# Editing a nanobody against HrtA

The target was HrtA, a putative hemin import ATP-binding protein from Bacillota.

Target sequence: MEICRLVNVKKSYESGEEVTPIEQVSLIINSGDFICIEGPSGIGKSTLLYIIGGLLDATSGDIYIDGKNINTMTDKELTDIRGDKIGFIFQDSNLIQALTIEENLLFVQSMSCKKKDYTQIKYYLTRLGLWERRNYLPSEISGGQRRRAMVACALIKDPLLILADEPTNDLDEHWAKEVLSLLSEAVDNGKSVVLVTHNTHWAEKAHLRFDLSQGVLYRKI

Starting nanobody, numbered sequentially like the target: QVQLQESGGGLVQAGSSLRLACAATGSFFSKKPMGWYRQAPGKQRGMVAIIKEDGRTLYADSVKGRFTISRDNAKNTVYLQMNSLKPEDTATYYCHAEEITIRAGLVLTTDYWGQGTQVTVSS

Folding the sequences together gives this model.
């Protein structure tokens, strides 16, 4: 089942000189796909994720989420679909500093039309070694613990598509493996993951691997 | 755009009080979590006090009972009343505001920091 499809997506910037980090990208993301997009830092991997996640508009091309072209949607329709269906693990922290870790998860869960499920909050915090720290503020825990809390925030709304921008940054090998295991479990349950990384060591979990080069995806596997 | 300007720092003797002020410019001050952080030489920046949008407050254990954070929405200003100051309170104090944006159903956060004001407590 198709979860997301990109058709000839392009992103150009003009700042004295035209820069096109995404020249032409077509990609089909099906249920149960674990996709890794590799390439050097600064090549456009995050730009592509931000376009899929709705944080950045494409210059041209079409994007379909759950079979619907986002170019034909109102801003409200788009927000509702992406809010319920897409989880995003950001490279930089997006934890709300004035809320505890538990409150951050409750806040993200409350933005969904789905019922609150505190059992899921306990599950993810336990799996990520944060349960005993659930009443701490983001400023009171380590960078690696904040990273793991961000992973929990992305997963807690039970998205169909998880977009992960360098999700193992700031993590030792043990926690990097646990994060990747959670992503693999989501894939095993019919979700889709798109992981971008410049570190090929962590790409081994992916079913499909691509290089992004000169604004185009090249399949590796 | 948010700009934060701290004032009220200085050199004082142990046991003294100071009141820090942080004036915010911009249209969104009254609905944002704000706080005070401090950084001593060679140390990481640490939370001192936070005041939430609903008025609830949080304090670091080292300052509980001595420091009070408050907000004056009419003046777009957050205050830190620091009583019974100790040499250990010596630091640069930074005002912080957090902007929370929901975009495409995702939470985005932006942190705004002031330039800092020095507090020095002599023994």
């Amino acid at each position: 089942m198709e979860i997301c499809r990109l058709v000839n997506v392009k992103k150009s910037y003009e700042s004295g000189e035209e820069v096109t980090p995404i020249e032409q990208v077509s990609l089909i993301i099906n249920s149960g796909d674990f996709i890794c997009i590799e390439g050097p830092s600064g090549i456009g991997k995050s730009t592509l994720l931000y376009i899929i996640g709705g944080l950045l508009d494409a210059t041209s091309g079409d994007i379909y989420i759950d079979g619907k072209n986002i170019n034909t949607m109102t801003d409200k329709e788009l927000t509702d679909i992406r809010g319920d269906k897409i989880g995003f693990i950001f490279q930089d922290s997006n934890l709300i500093q004035a809320l505890t870790i538990e409150e951050n998860l409750l806040f993200v869960q409350s933005m969904s039309c789905k019922k609150k499920d505190y059992t899921q909050i306990k599950y993810y915090l336990t799996r990520l070694g944060l349960w005993e720290r659930r009443n701490y503020l983001p400023s009171e825990i380590s960078g690696g613990q904040r990273r793991r809390a961000m992973v929990a925030c992305a997963l807690i709304k039970d998205p169909l598509l998880i977009l992960a921008d360098e999700p193992t940054n700031d993590l030792d090998e043990h926690w990097a493996k646990e994060v990747l295991s959670l992503l693999s479990e989501a894939v095993d349950n019919g979700k889709s993951v798109v992981l971008v990384t410049h570190n090929t060591h962590w790409a081994e979990k992916a079913h499909l691997r691509f290089d992004l080069s000169q604004g185009v995806l090249y399949r590796k596997i | 755009q948010v700009q934060l300007q701290e004032s009220g720092g200085g050199l004082v003797q142990a046991g003294s009080s100071l009141r820090l002020a942080c004036a915010a410019t911009g249209s969104f001050f009254s609905k944002k979590p704000m706080g005070w952080y401090r950084q001593a030489p060679g140390k990481q920046r640490g939370m001192v006090a936070i005041i939430k949008e609903d008025g609830r407050t949080l304090y670091a254990d080292s300052v509980k009972g001595r420091f009070t954070i408050s907000r004056d929405n009419a003046k777009n200003t957050v205050y830190l009343q620091m009583n019974s100051l100790k040499p250990e309170d010596t630091a640069t104090y930074y005002c912080h505001a957090e902007e929370i944006t929901i975009r495409a159903g995702l939470v985005l956060t932006t942190d705004y920091w002031g330039q800092g004001t020095q507090v020095t407590v002599s023994s």

All structures and binding outcomes here are predictions, untested by experiment.

## Design 1: Pro33His

Pro33His, in the binder's CDR1, made the modelled interaction much stronger. Histidine packed against the target's Ala98 just as proline had, while the binder's Leu108 lost contact with target Leu55. These contacts did not explain so large a gain. The design became the running best.

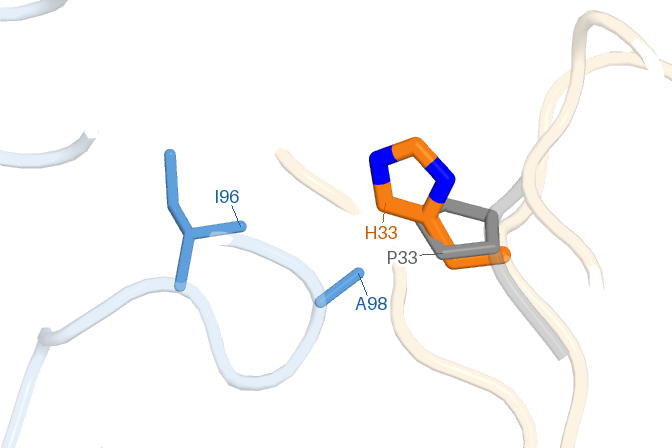
Pro33His near target Ile96 and Ala98, with the old side chain in gray, the new one in orange and target residues in blue. Only one of the repeated predictions is pictured each time, with dashes for its possible hydrogen bonds; a bond that most other predictions lack is treated as absent in the text.

## Design 2: Asp111Asn

The CDR3 edit Asp111Asn was expected to enhance affinity and was carried forward. Both side chains only grazed the target's Gln97. Removing a negative charge at the edge of the interface may have helped, but no new contact accounted for the result.

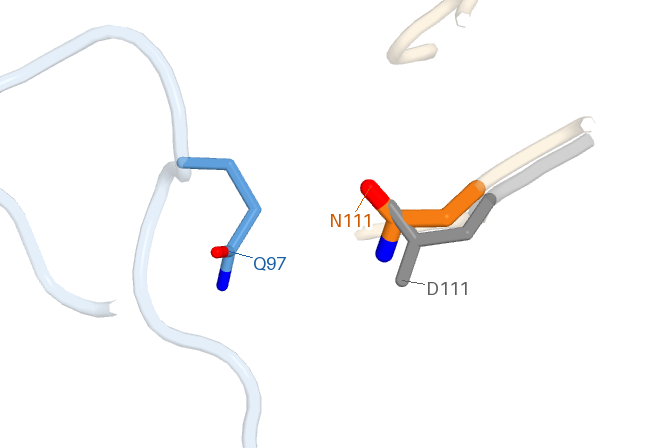
Asp111Asn beside target Gln97.

## Design 3: Leu108Arg

Leu108Arg, in CDR3, was predicted to be highly damaging and was discarded. Leucine had rested against the target's Phe90, which arginine scarcely reached, and binder Gly105 lost its backbone hydrogen bond to target Lys157. New CDR2 contacts, including a salt bridge from Arg56 to target Glu103, did not compensate. A charged side chain probably suited this nonpolar patch poorly.

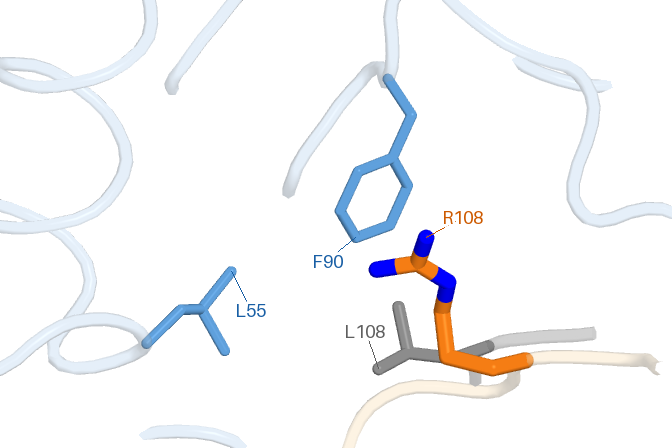
Leu108Arg with target Leu55 and Phe90.

## Design 4: Arg103Ser and Gly105Val

With Arg103Ser and Gly105Val in CDR3, the modelled interaction became far weaker, and neither edit was kept. Arginine had lain against target Leu55 and hydrogen-bonded to its backbone, while glycine's backbone had bonded to target Lys157. The variant could not be placed reliably on the target. Serine's short reach or valine's restricted backbone could have been responsible.

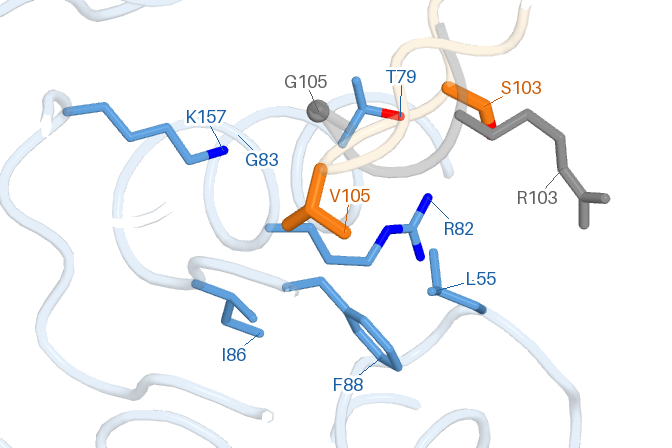
Arg103Ser and Gly105Val among target residues including Leu55, Arg82 and Lys157.

## Design 5: Arg56Gly and Ile100Val

Arg56Gly in CDR2 and Ile100Val in CDR3 were together predicted to be advantageous, giving a new running best. Neither residue at binder position 56 held a stable target contact, and valine preserved isoleucine's packing on target Ile96. Nearby, binder Ile102 regained contact with target Phe107. The loop may have settled more snugly, though neither edit could be credited alone.

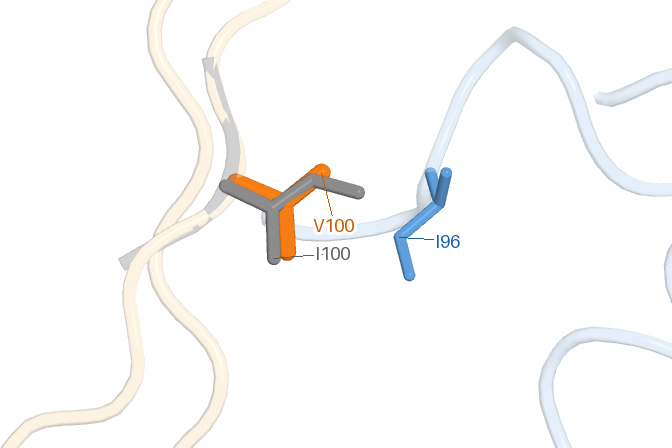
Ile100Val against target Ile96.

## Design 6: Lys52Leu and Leu58Arg

The CDR2 pair Lys52Leu and Leu58Arg strengthened the modelled interaction, and both edits were retained. Lysine had only brushed target Ala98, Leu99 and Glu103, whereas the new leucine packed on Leu99. At binder position 58, a glancing contact with Ala98 gave way to an arginine that hydrogen-bonded to Ala98's backbone, formed a salt bridge with target Glu103 and leaned on target Leu137. Both replacements appeared to match their surroundings better.

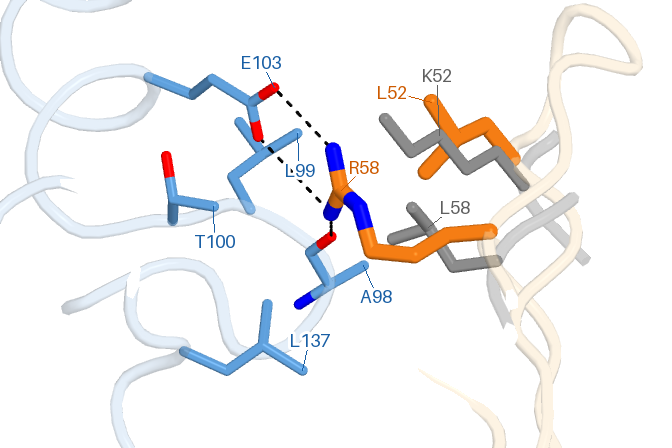
Lys52Leu and Leu58Arg with target Ala98, Leu99, Glu103 and Leu137.

## Design 7: Arg58Gly

Arg58Gly was expected to reduce affinity sharply, so arginine stayed. Without a side chain, this CDR2 position gave up its hydrogen bond, salt bridge and packing, and the distant bond from binder Gly105 to target Lys157 also disappeared. This single edit suggested that the arginine was an important anchor.

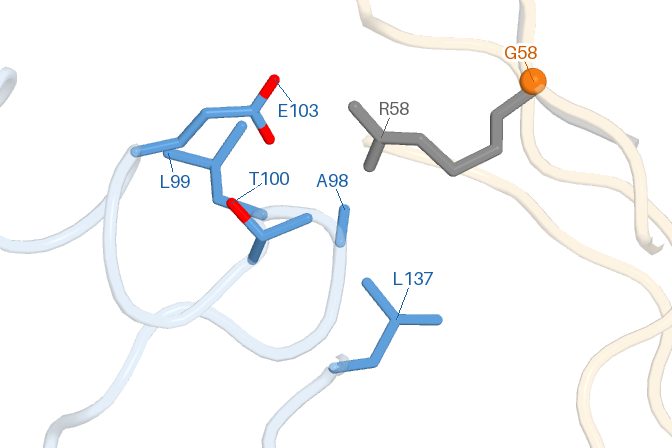
Arg58Gly with target Ala98, Glu103 and Leu137.

## Design 8: Ile50Leu and Val107Asn

Combining Ile50Leu in CDR2 with Val107Asn in CDR3 was predicted to be very damaging, and the running best stood. Leucine still packed on target Ala98. Asparagine kept valine's backbone hydrogen bond to target Asn94, added a bond to that residue's backbone and still touched target Phe107 and Met111. However, it lost target Ile96, and binder Gly105 released target Lys157. A polar amide among hydrophobic residues was a plausible cost, but this design could not separate the two edits.

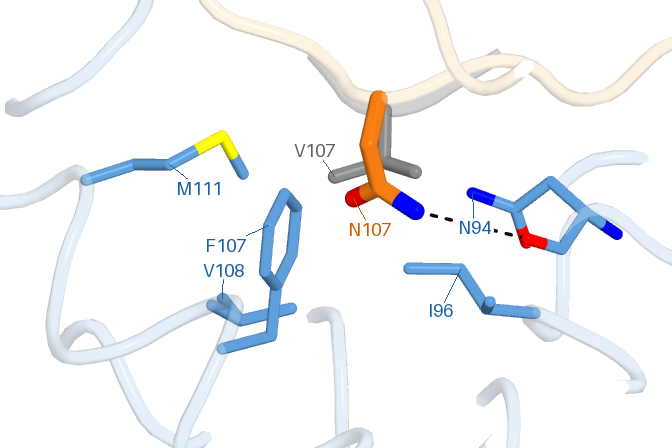
Val107Asn with target Asn94, Ile96, Phe107 and Met111.

## Design 9: Leu106Phe

Leu106Phe, in CDR3, was predicted to be tolerated, with essentially no change, and was not adopted. The ring retained leucine's contacts with target Leu55, Phe88 and Phe90 and also reached Gly53 and Ile86, while the bond from binder Gly105 to target Lys157 was lost. The pocket apparently had room for a larger hydrophobic group, without net benefit.

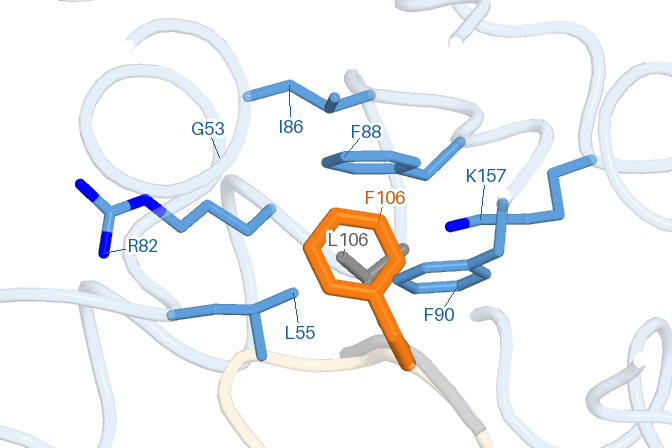
Leu106Phe among target Gly53, Leu55, Ile86, Phe88 and Phe90.

## Design 10: Ile102Tyr and Ala104Phe

The modelled interaction weakened when Ile102Tyr and Ala104Phe entered CDR3, and both were dropped. Tyrosine kept isoleucine's contact with target Met111 and hydrogen-bonded to its backbone, but left target Phe107. Phenylalanine stayed on target Arg82 while trading alanine's contact with Gly54 for Leu55. Meanwhile, binder Arg103 lost its hold on Leu55, and binder Leu106 lost target Phe90. One or both rings may have displaced neighbouring loop residues.

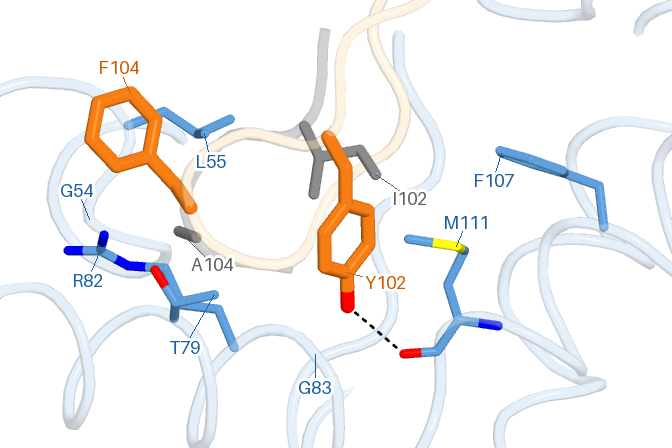
Ile102Tyr and Ala104Phe with target Gly54, Leu55, Arg82, Phe107 and Met111.

## Design 11: Leu106Lys and Leu108Ser

Two CDR3 edits, Leu106Lys and Leu108Ser, were expected to reduce affinity greatly and were not kept. Lysine still lay against target Leu55 and Phe90 but no longer reached Phe88, and serine retained none of leucine's packing on Leu55 and Phe90. Binder Arg103 and Ala104 also came away from target Leu55 and Gly54, respectively. Replacing both leucines with polar residues probably loosened the loop's hydrophobic grip.

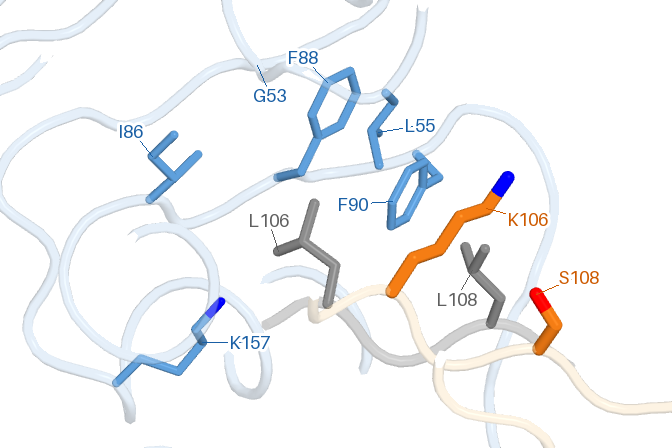
Leu106Lys and Leu108Ser with target Leu55, Phe88 and Phe90.

## Design 12: Val107Asn

On its own, Val107Asn was predicted to be damaging, so valine remained. As in design 8, asparagine gained a hydrogen bond to target Asn94's backbone but lost target Ile96, and binder Gly105 lost its bond to target Lys157. The extra bond apparently could not repay the lost nonpolar packing. The steeper decline in design 8 suggested that Ile50Leu had added a cost there.

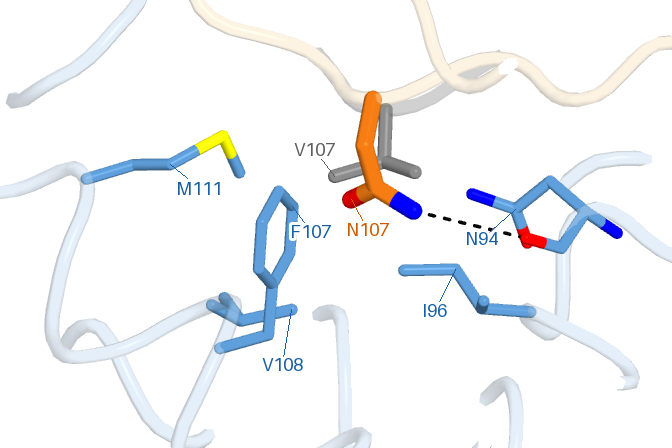
Val107Asn near target Asn94, Ile96, Phe107 and Met111.

## Design 13: Arg58Phe

Arg58Phe left the modelled interaction much weaker and was rejected. No trustworthy bound arrangement emerged, so its contacts could not be read. Phenylalanine offers bulk but cannot reproduce arginine's salt bridge to target Glu103 or its hydrogen bond to target Ala98. Together with the glycine result, this suggested that arginine's polar end mattered at this CDR2 position.

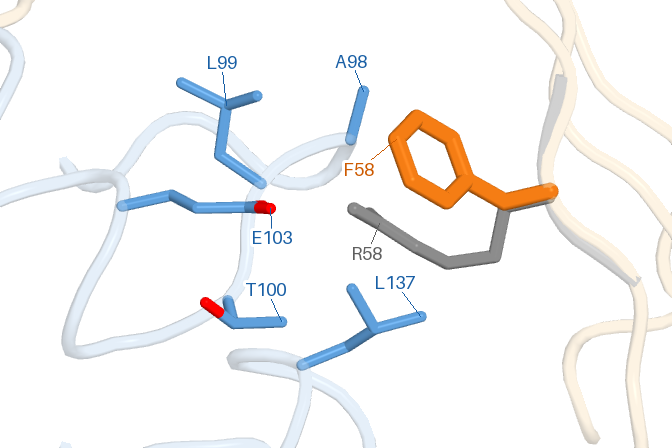
Arg58Phe laid onto the earlier design's pose, with target Ala98, Glu103 and Leu137.

## Design 14: Ile102Val and Gly105Lys

Ile102Val with Gly105Lys, both in CDR3, was expected to cause a large drop in affinity, and the running best was unchanged. Valine preserved the packing on target Phe107 and Met111. Lysine exchanged glycine's bond to target Lys157 for salt bridges with target Asp80 and Asp84 and packing on Gly83. Binder Ala104 left target Gly54 and formed a backbone hydrogen bond with Gly83. The loop tip had seemingly shifted unfavorably despite these attractive contacts, although valine's contribution remained unknown.

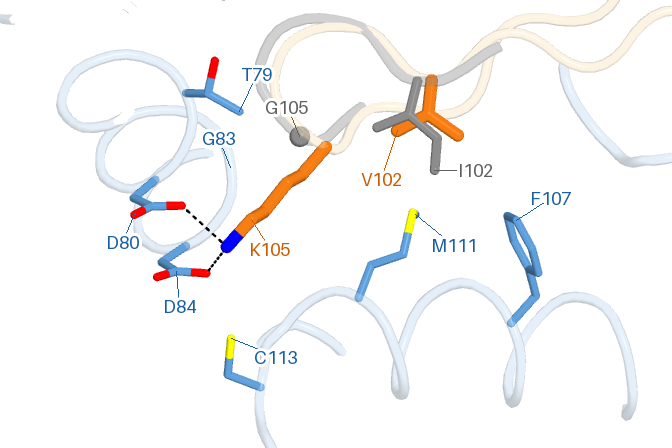
Ile102Val and Gly105Lys with target Asp80, Gly83, Asp84, Phe107 and Met111.

## Design 15: Val107Ala

Predicted affinity fell with Val107Ala, and this CDR3 edit was set aside. Alanine maintained the backbone bond to target Asn94 and contact with target Phe107 and Met111, but missed Ile96. Binder Gly105 again lost target Lys157, while binder Ile50 picked up target Leu137. Since both alanine and asparagine lost Ile96, the site probably needed nonpolar character and sufficient bulk together.

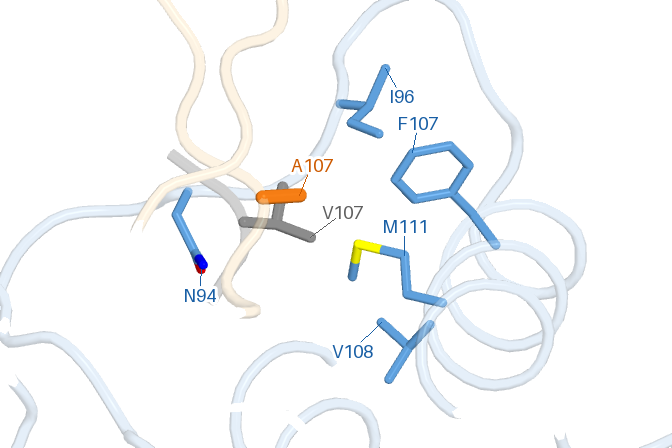
Val107Ala with target Asn94, Ile96, Phe107 and Met111.

## Design 16: Ala104Pro

The CDR3 edit Ala104Pro was predicted to be severely damaging and was not carried forward. Alanine had nestled against target Gly54 and Arg82, whereas proline touched Thr79 instead. Binder Arg103 lost its packing and hydrogen bond with target Leu55, and binder Leu106 lost target Phe88. Proline's rigid ring probably reshaped the loop tip, moving its neighbours too.

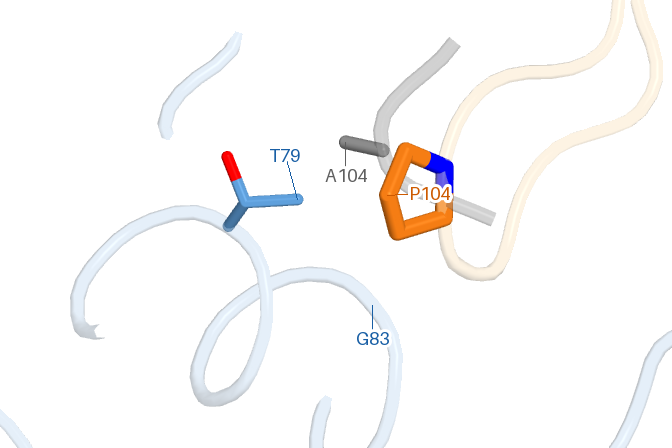
Ala104Pro with target Thr79 and Gly83, the old binder laid onto the new pose.

## The final design

Design 6 was the best overall, carrying Pro33His, Lys52Leu, Arg56Gly, Leu58Arg, Ile100Val and Asp111Asn. Its interface was modelled with confidence, and its predicted binding was far stronger than that of the starting nanobody.

Final sequence: QVQLQESGGGLVQAGSSLRLACAATGSFFSKKHMGWYRQAPGKQRGMVAIILEDGGTRYADSVKGRFTISRDNAKNTVYLQMNSLKPEDTATYYCHAEEVTIRAGLVLTTNYWGQGTQVTVSS

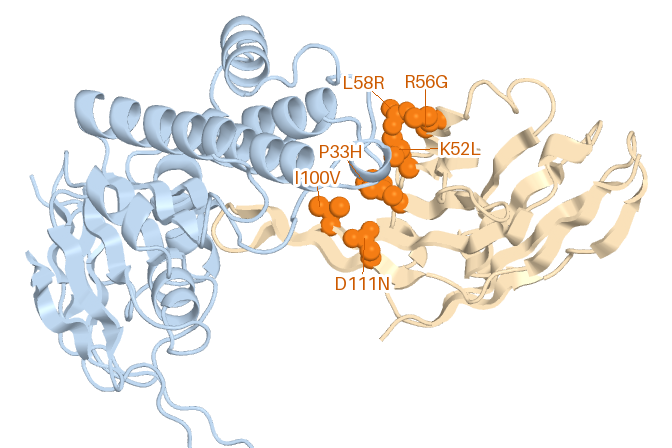
The final complex, with the target in pale blue, the binder in pale orange and side chains that differ from the start as orange spheres.

## What HrtA wants from a binder

The predictions favored a CDR3 with well-fitted hydrophobic side chains. Binder position 106 accepted leucine or phenylalanine against target Leu55, Phe88 and Phe90, with Leu108 alongside. Binder Val107 spanned target Ile96, Phe107 and Met111, flanked by binder Val100 and Ile102. The preferred tip kept binder Arg103 on target Leu55, followed by small Ala104 and Gly105, although glycine's bond to target Lys157 could be lost without net penalty.

Around target Ala98 and Leu99, the predictions favored binder His33, Ile50 and Leu52, plus Arg58 reaching target Glu103. Binder Glu98 supplied backbone-directed hydrogen bonds there but was never varied, and neutral asparagine was preferred to aspartate at binder position 111.

The changes to avoid in the binder were glycine or phenylalanine at 58, a smaller or polar residue at 107, arginine at 108 and proline at 104. Paired edits also cautioned against polar residues at 106 and 108, aromatic rings at 102 and 104, and replacing Gly105. Throughout, the predictions favored preserving CDR3's fit over gaining hydrogen bonds or salt bridges at its expense.